# A nanobody against the repressor YtrA

The surface covered by this nanobody was a patch of helices and adjoining loops on YtrA, an HTH-type transcriptional repressor from Caproiciproducens sp. NJN-50. Hydrophobic side chains lay there among arginines and a lysine.

Target sequence: MDIIIRSSGGPIYEQIVTQVRQAVLRGELKAGDPLPSMRALASDLRVSVITTKRAYEELEREGIVESMVGRGSFITGRDPGHLRDEGLRQVRAAAENAVDTARRYGIEETVMLEIVREIYGGMDNE

Starting nanobody: QVQLVESGGGLVQPGGSLRLSCAASGFTFSRSAMNWYRQVPGQGLEWVTSISYDGETDYADSVKGRFTVSRDNPKSTVSLQMNSLKPEDTGVYYCMAMDEFSSPPDHWGQGTQVTVSS

Co-folded model of the target and the binder:
Amino acid sequence: MDIIIRSSGGPIYEQIVTQVRQAVLRGELKAGDPLPSMRALASDLRVSVITTKRAYEELEREGIVESMVGRGSFITGRDPGHLRDEGLRQVRAAAENAVDTARRYGIEETVMLEIVREIYGGMDNE
Amino acid sequence: QVQLVESGGGLVQPGGSLRLSCAASGFTFSRSAMNWYRQVPGQGLEWVTSISYDGETDYADSVKGRFTVSRDNPKSTVSLQMNSLKPEDTGVYYCMAMDEFSSPPDHWGQGTQVTVSS
Repeated sequence: MDIIIRSSGGPIYEQIVTQVRQAVLRGELKAGDPLPSMRALASDLRVSVITTKRAYEELEREGIVESMVGRGSFITGRDPGHLRDEGLRQVRAAAENAVDTARRYGIEETVMLEIVREIYGGMDNE
Repeated sequence: QVQLVESGGGLVQPGGSLRLSCAASGFTFSRSAMNWYRQVPGQGLEWVTSISYDGETDYADSVKGRFTVSRDNPKSTVSLQMNSLKPEDTGVYYCMAMDEFSSPPDHWGQGTQVTVSS
């Protein structure tokens, strides 16, 4: 599991949660896969243990991770479809806001689609 | 210059209380986890407690219910209230800071002595 901490990425615990969720969605982490202990991860990332504890608590709340007393933390056996559904809901809400703005300024659908393509292209070239 | 200066240590009888303070400067205190460690004679360095940048706390089992950590971001201080002290709590207590928004370095104070004896 390769976690990369960036100073512009917000609180470290959120960066950990986001990257684990993405790894599950991409199939890089699978049901039953063990995670490192909170202390081992904190040592590897050179962050406080309270940071990794908070990340694991959030992953547990989201249903991505299960913890077993004396055995550690594991990727849940649940289908990741709920994660994909939540992501789609968030994307739809953002798109509705963008379309509302476009309508206020008379920006047509074809221009909006070009903007979306340019944003995707810029992210790929970074 | 980053500085962490611990104070409030001293000699106290078993069952007594002490309040430690750590004054911080030279870094963004409000973005940092603040941590207390202790050097116990014969046992090496031991984690005691942490408080996150936004106030969540965690405690070693050996001190739960007896110790309370808190922070005052406007004053850039973290405090450790130590109640029901035991001889096993004797040691040098260090304050340590780690930024929660970027990777280290960590910053350490020079420590304050706590002695619990009859």

Numbering runs sequentially along each chain, without an antibody scheme. At the start, the binder's CDR2 faced target I50, K53 and R54, while CDR3 reached target S7, G10 to I12, R46 to S48 and T51. Each mutant was compared with the parent sequence, meaning the best design up to that point. All structures and outcomes here were predicted by computer, and none was tested experimentally.

## 1. S50K

The first mutant was S50K, and predicted target binding was diminished. This CDR2 serine had rested against target I50, and the mutant could not be reliably placed on the target. A long, charged lysine probably made a poor neighbor for that hydrophobic side chain.

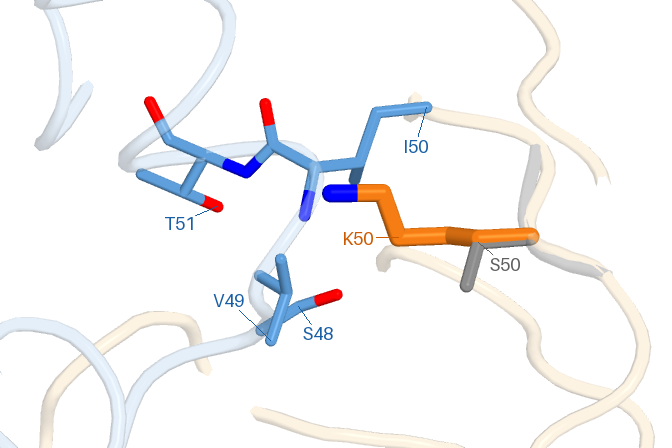
S50K overlaid on the parent complex near target S48 and I50, with the old side chain gray, the new one orange and target residues blue. Each close-up shows one of several predicted models, with close polar atoms joined by dashes; only those that persist from model to model count as bonds in the text.

## 2. M98F

Carrying M98F in CDR3, the binder was predicted to bind better than the parent sequence. Methionine had lain against target V47 and S48; phenylalanine met S48 and I50, and the binder shifted. Its S52 gained a hydrogen bond to target R54, although its D58 approached the like-charged target E57. Binder N35 lost its hydrogen bond to target S48, while binder S50 and D58 lost packing against target I50 and K53, respectively.

A broad, rigid ring beside the isoleucine plausibly outweighed those costs. M98F was carried forward.

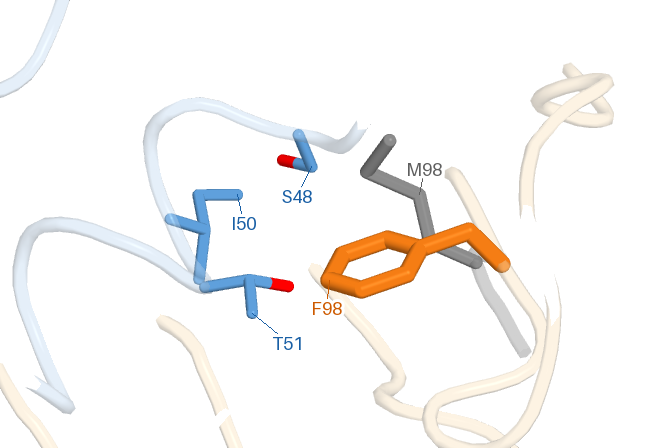
M98F beside target S48, I50 and T51, with the old binder overlaid on the new complex.

## 3. S103F

In comparison to the parent sequence, the binder carrying S103F showed a large loss of predicted affinity. This CDR3 serine had only grazed target I12, R46 and V47. With phenylalanine, no dependable complex emerged, perhaps because the ring crowded the loop against the target.

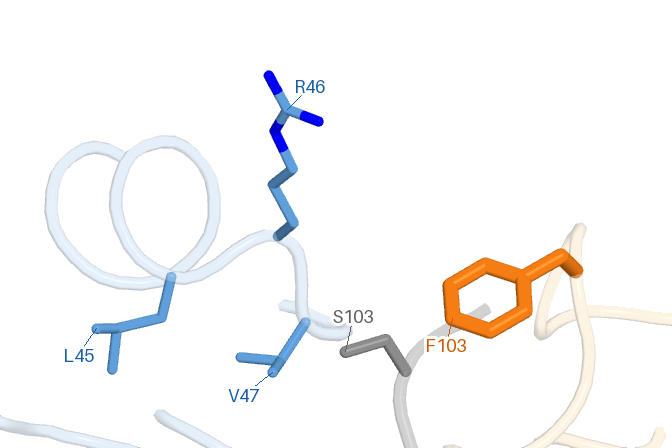
S103F overlaid on the parent complex near target L45, R46 and V47.

## 4. S50A and F98S

With S50A and F98S, modelled binding deteriorated sharply. Binder S50 had lightly touched target I50, while F98 had covered both S48 and I50. The mutant's placement was uncertain. Losing the ring was a likely cause, but the alanine could also have contributed.

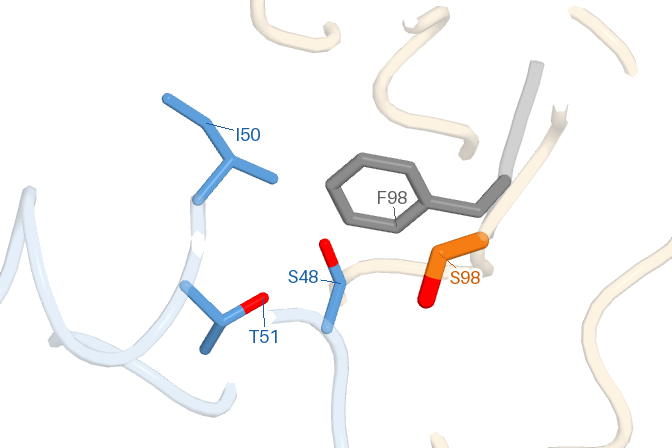
F98S beside target S48, I50 and T51.

## 5. S52Y

Given S52Y in CDR2, the binder was expected to bind the target much less readily. Serine had formed a hydrogen bond with target R54, and the tyrosine mutant had no trustworthy binding position. These surroundings apparently did not accommodate the exchange, though the contacts could not show why.

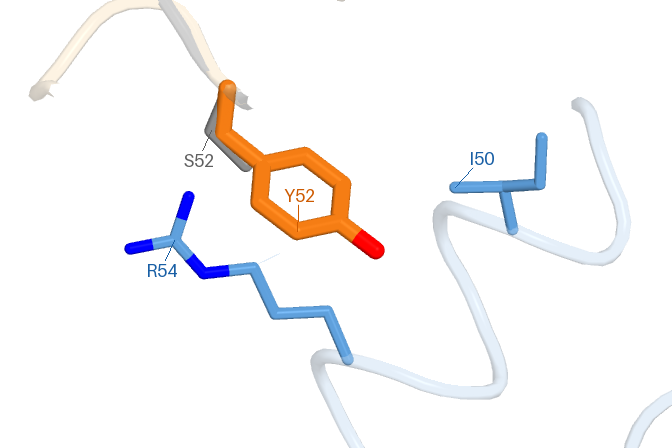
S52Y overlaid on the parent complex near target I50 and R54.

## 6. S52K and M96E

The next mutant combined S52K and M96E, and predicted binding was greatly diminished. Binder S52 had bonded to target R54, and M96 in CDR3 had brushed target I50. No reliable complex was found. A positive charge near arginine or a negative charge near isoleucine could each have been costly.

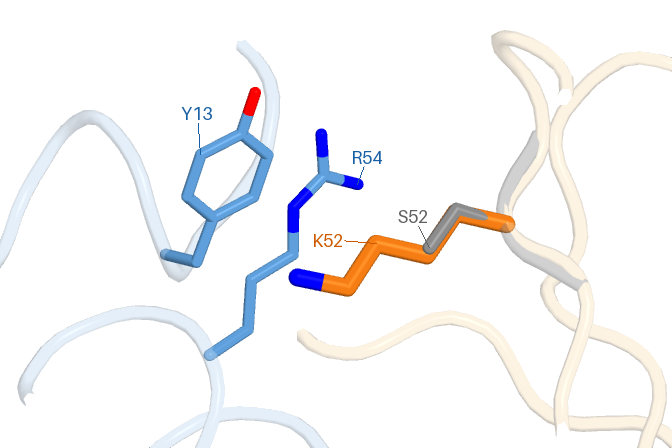
S52K overlaid on the parent complex near target Y13 and R54.

## 7. S103Y

Carrying S103Y, the binder was predicted to bind far worse than the parent sequence. As with phenylalanine, the serine's light contacts with target I12, R46 and V47 gave way to an unresolved interface. Adding a hydroxyl did not rescue the ring, which suggested that bulk was the difficulty.

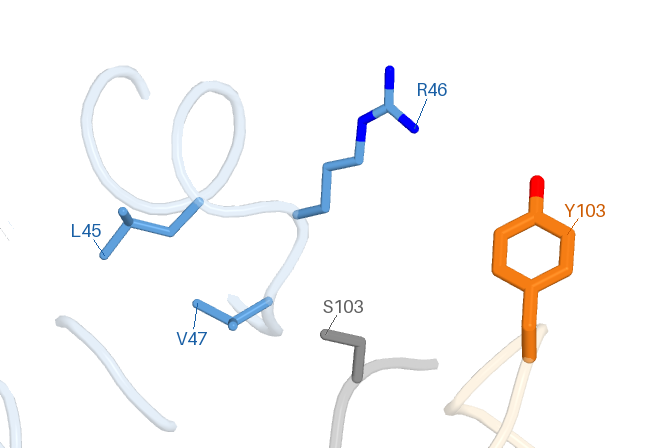
S103Y overlaid on the parent complex near target L45, R46 and V47.

## 8. Y53F and S102T

Relative to the parent sequence, the binder carrying Y53F and S102T showed a gain in computed affinity. In CDR2, phenylalanine lay against target P11 just as tyrosine had, a common pairing of aromatic ring and proline. In CDR3, threonine skimmed target I12 just as serine had. These unchanged contacts did not explain the gain, and neither replacement could be credited alone. Both were kept.

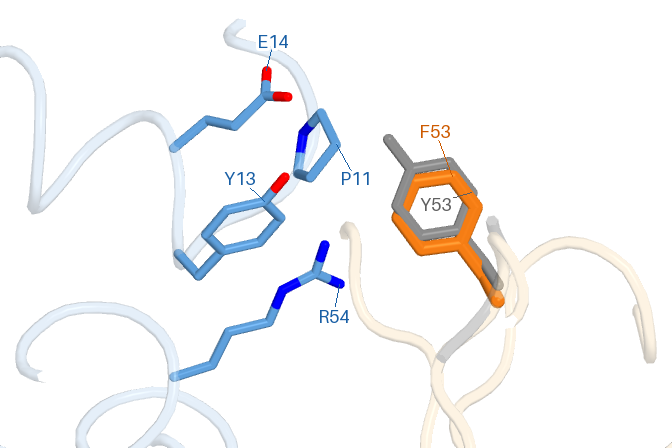
Y53F beside target P11, Y13, E14 and R54.

## 9. S52Y and S103F

With S52Y and S103F together, predicted binding fell steeply. The serines had supplied a hydrogen bond to target R54 and slight contact with target I12, R46 and V47, and the mutant could not be positioned with confidence. Each replacement had been unfavorable in the previous parent sequence, so either could have been responsible.

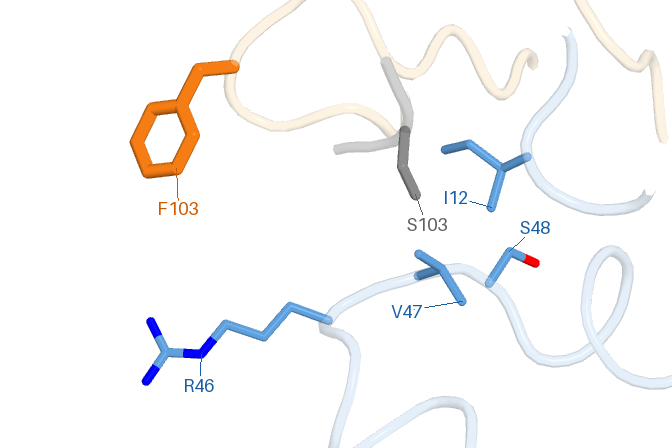
S103F overlaid on the parent complex near target I12, R46, V47 and S48.

## 10. S50D and P104M

Given S50D and P104M, the binder was expected to engage the target far less readily. Binder S50 had sat at the edge of target I50, and P104 in CDR3 had leaned on target R46. No clear binding arrangement remained. Like lysine earlier, aspartate may have brought charge too near the isoleucine, but removing proline could also have altered the loop.

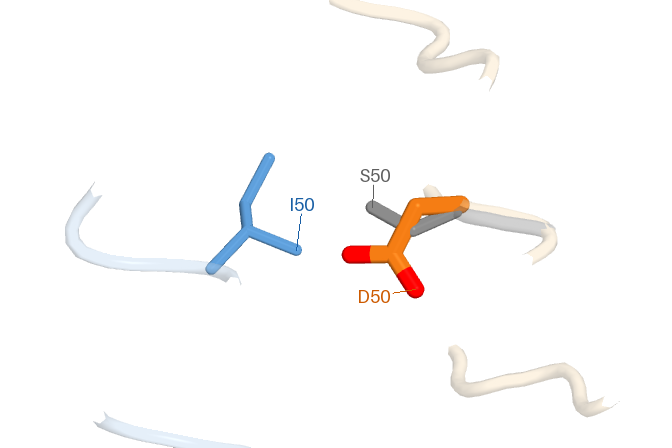
S50D overlaid on the parent complex near target I50.

## 11. D54S and E100R

In the mutant with D54S and E100R, modelled target binding was strongly diminished. Binder D54 in CDR2 had formed a salt bridge with target R54, and E100 in CDR3 a backbone hydrogen bond with target I12. The new interface was undetermined. Removing two acids and adding an arginine probably suited this positively charged region poorly.

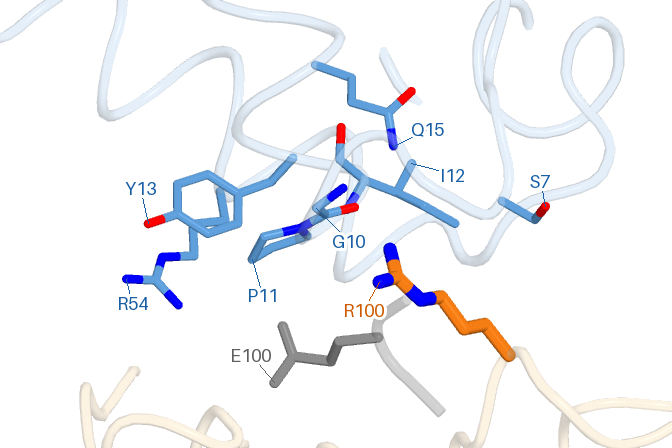
E100R overlaid on the parent complex near target P11, I12, Y13 and R54.

## 12. F98L and F101E

Carrying F98L and F101E, the binder was predicted to bind much worse than the parent sequence. The two CDR3 rings had covered separate spots, F98 on target S48 and I50, and F101 on target G10 and P11. Without them, no credible complex formed. Leucine offered less surface and glutamate added charge at a nonpolar contact, so either may have mattered.

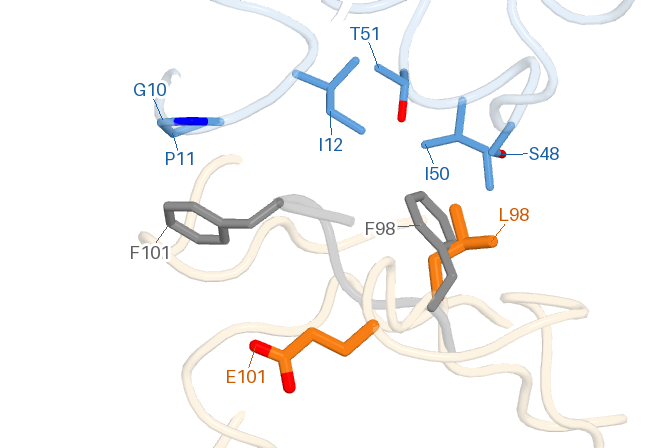
F98L and F101E overlaid on the parent complex near target G10, P11, S48 and I50.

## 13. S52Y and P104G

Compared with the parent sequence, the binder carrying S52Y and P104G showed a gain in predicted affinity. Tyrosine traded the serine's hydrogen bond for packing against target I50 and R54. Glycine replaced proline's packing on target R46 with a backbone hydrogen bond to it. Elsewhere, binder W47 settled against target K53, binder E100 formed a salt bridge with target R54, and binder S103 pressed against target R46. Binder N35 and E56 lost packing on target I50 and R54, respectively.

Why did tyrosine fare differently here? Glycine, which is flexible and has the backbone NH that proline lacks, may have let CDR3 adjust. However, P104G was never tried alone, and Y53F and S102T had arrived since S52Y was tested by itself. The pair was carried forward.

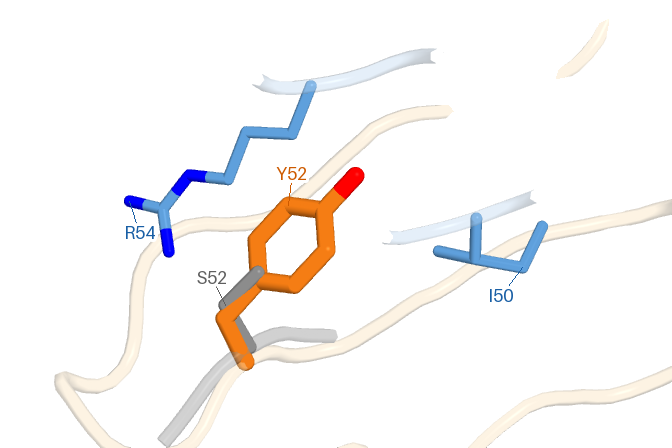
S52Y beside target I50 and R54.

## 14. Y52N and T102S

With Y52N and T102S, computed binding deteriorated severely. Binder Y52 had spanned target I50 and R54, whereas T102 had only brushed target I12. The mutant lacked a well-defined position. Asparagine probably could not replace the ring's broad contact, although the effect of T102S was not separated.

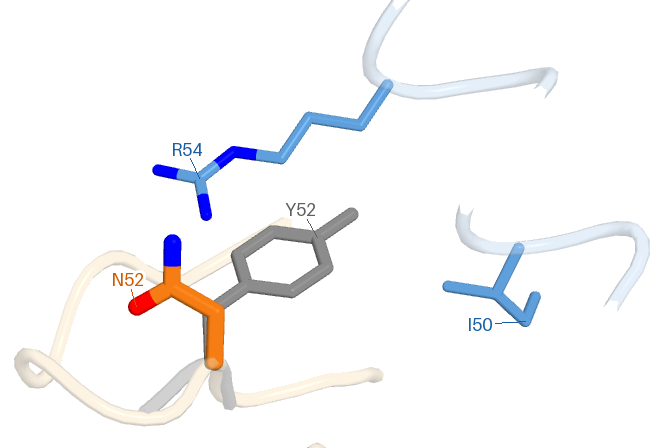
Y52N overlaid on the parent complex near target I50 and R54.

## 15. P105D

Given P105D, the binder was expected to bind the target about as before. Neither proline nor aspartate made lasting target contact from this CDR3 position, which likely explained the tolerance. The parent sequence was retained.

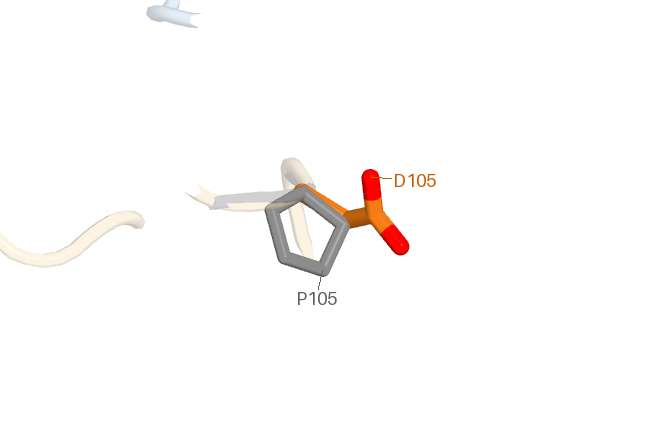
P105D, with no target residue close enough to be drawn.

## 16. E56Q

In mutant E56Q, predicted target binding was roughly preserved. Glutamate and glutamine both made only glancing contact with target R54, so this CDR2 charge seemed to contribute little. Binder D106 gained packing against target S48, but the replacement was not adopted.

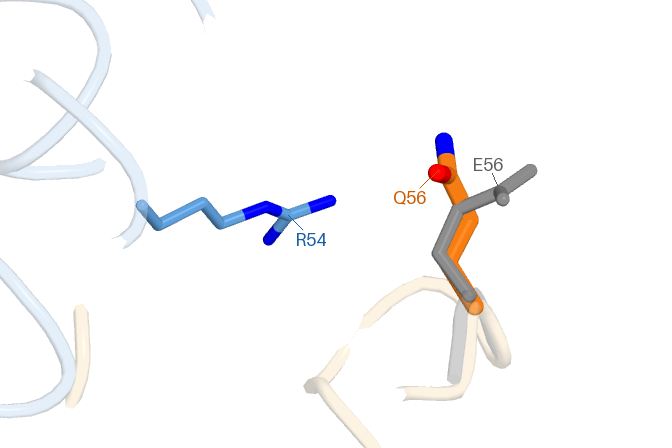
E56Q beside target R54.

## 17. E100W and T102S

Carrying E100W and T102S, the binder was predicted to bind far worse than the parent sequence. Binder E100 had held target I12 through its backbone and target R54 through a salt bridge, while T102 had grazed I12. The mutant gave no convincing complex. Bulky, neutral tryptophan could not supply that salt bridge, a plausible cause, though T102S again shared the suspicion.

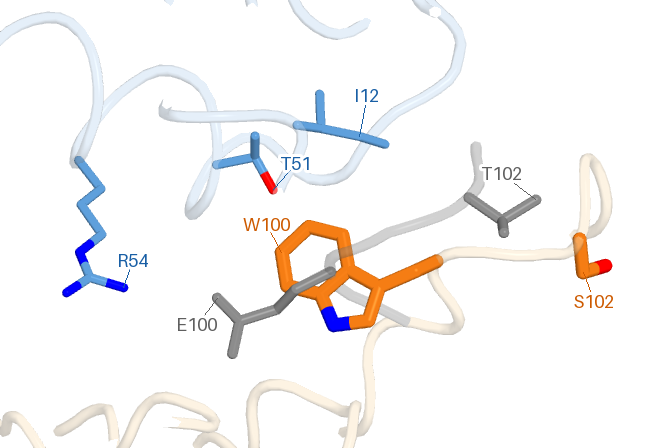
E100W and T102S overlaid on the parent complex near target I12, T51 and R54.

## 18. F101L and S103A

In comparison to the parent sequence, the binder carrying F101L and S103A showed a large loss of modelled affinity. Binder F101 had lain over target G10 and P11, and S103 against target R46. The resulting arrangement was uncertain. Both replacements were modest, so the flat ring, the hydroxyl or both may have been important.

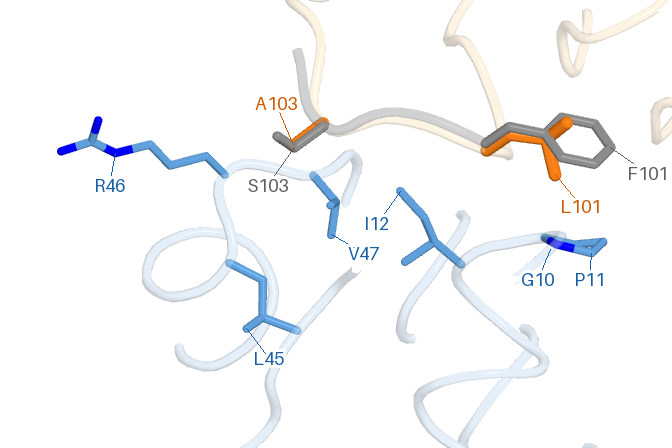
F101L and S103A overlaid on the parent complex near target G10, P11, R46 and V47.

## What the predictions favored

The best design was mutant 13, which carried S52Y, Y53F, M98F, S102T and P104G. It was predicted to bind far better than the starting nanobody, although its interface was modelled with only moderate confidence.

Final nanobody: QVQLVESGGGLVQPGGSLRLSCAASGFTFSRSAMNWYRQVPGQGLEWVTSIYFDGETDYADSVKGRFTVSRDNPKSTVSLQMNSLKPEDTGVYYCMAFDEFTSGPDHWGQGTQVTVSS

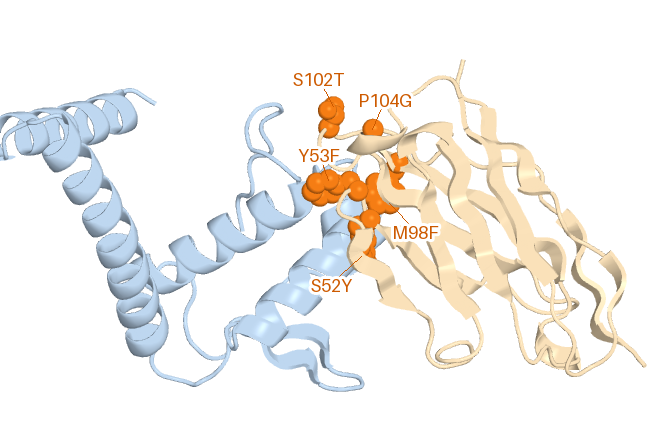
The final complex, with the target pale blue, the binder pale orange and side chains that differ from the start as orange spheres.

The predictions favored aromatic cover for the target's nonpolar surfaces. Binder F98, Y52 and the framework residue W47 gathered around target I50, while binder F53 and F101 lay against target P11. Only F98 had its benefit isolated, and Y52 was favorable only in a design that also carried G104.

They also favored keeping acids opposite the target's positive charges. Binder D54 and E100 paired with target R54, and binder D58 with target K53, despite the nearby target E57. In CDR3, the backbones of E100 and G104 bonded to target I12 and R46, respectively, the small S103 fitted against R46, and D106 hydrogen-bonded to target S48. Binder positions 56 and 105 tolerated the changes tried.

The clearest things to avoid were an aromatic ring at binder position 103 and lysine at 50. On the weaker evidence of paired replacements, the predictions also argued against aspartate at 50, removing the rings at 52, 98 or 101, and giving up the acids at 54 and 100.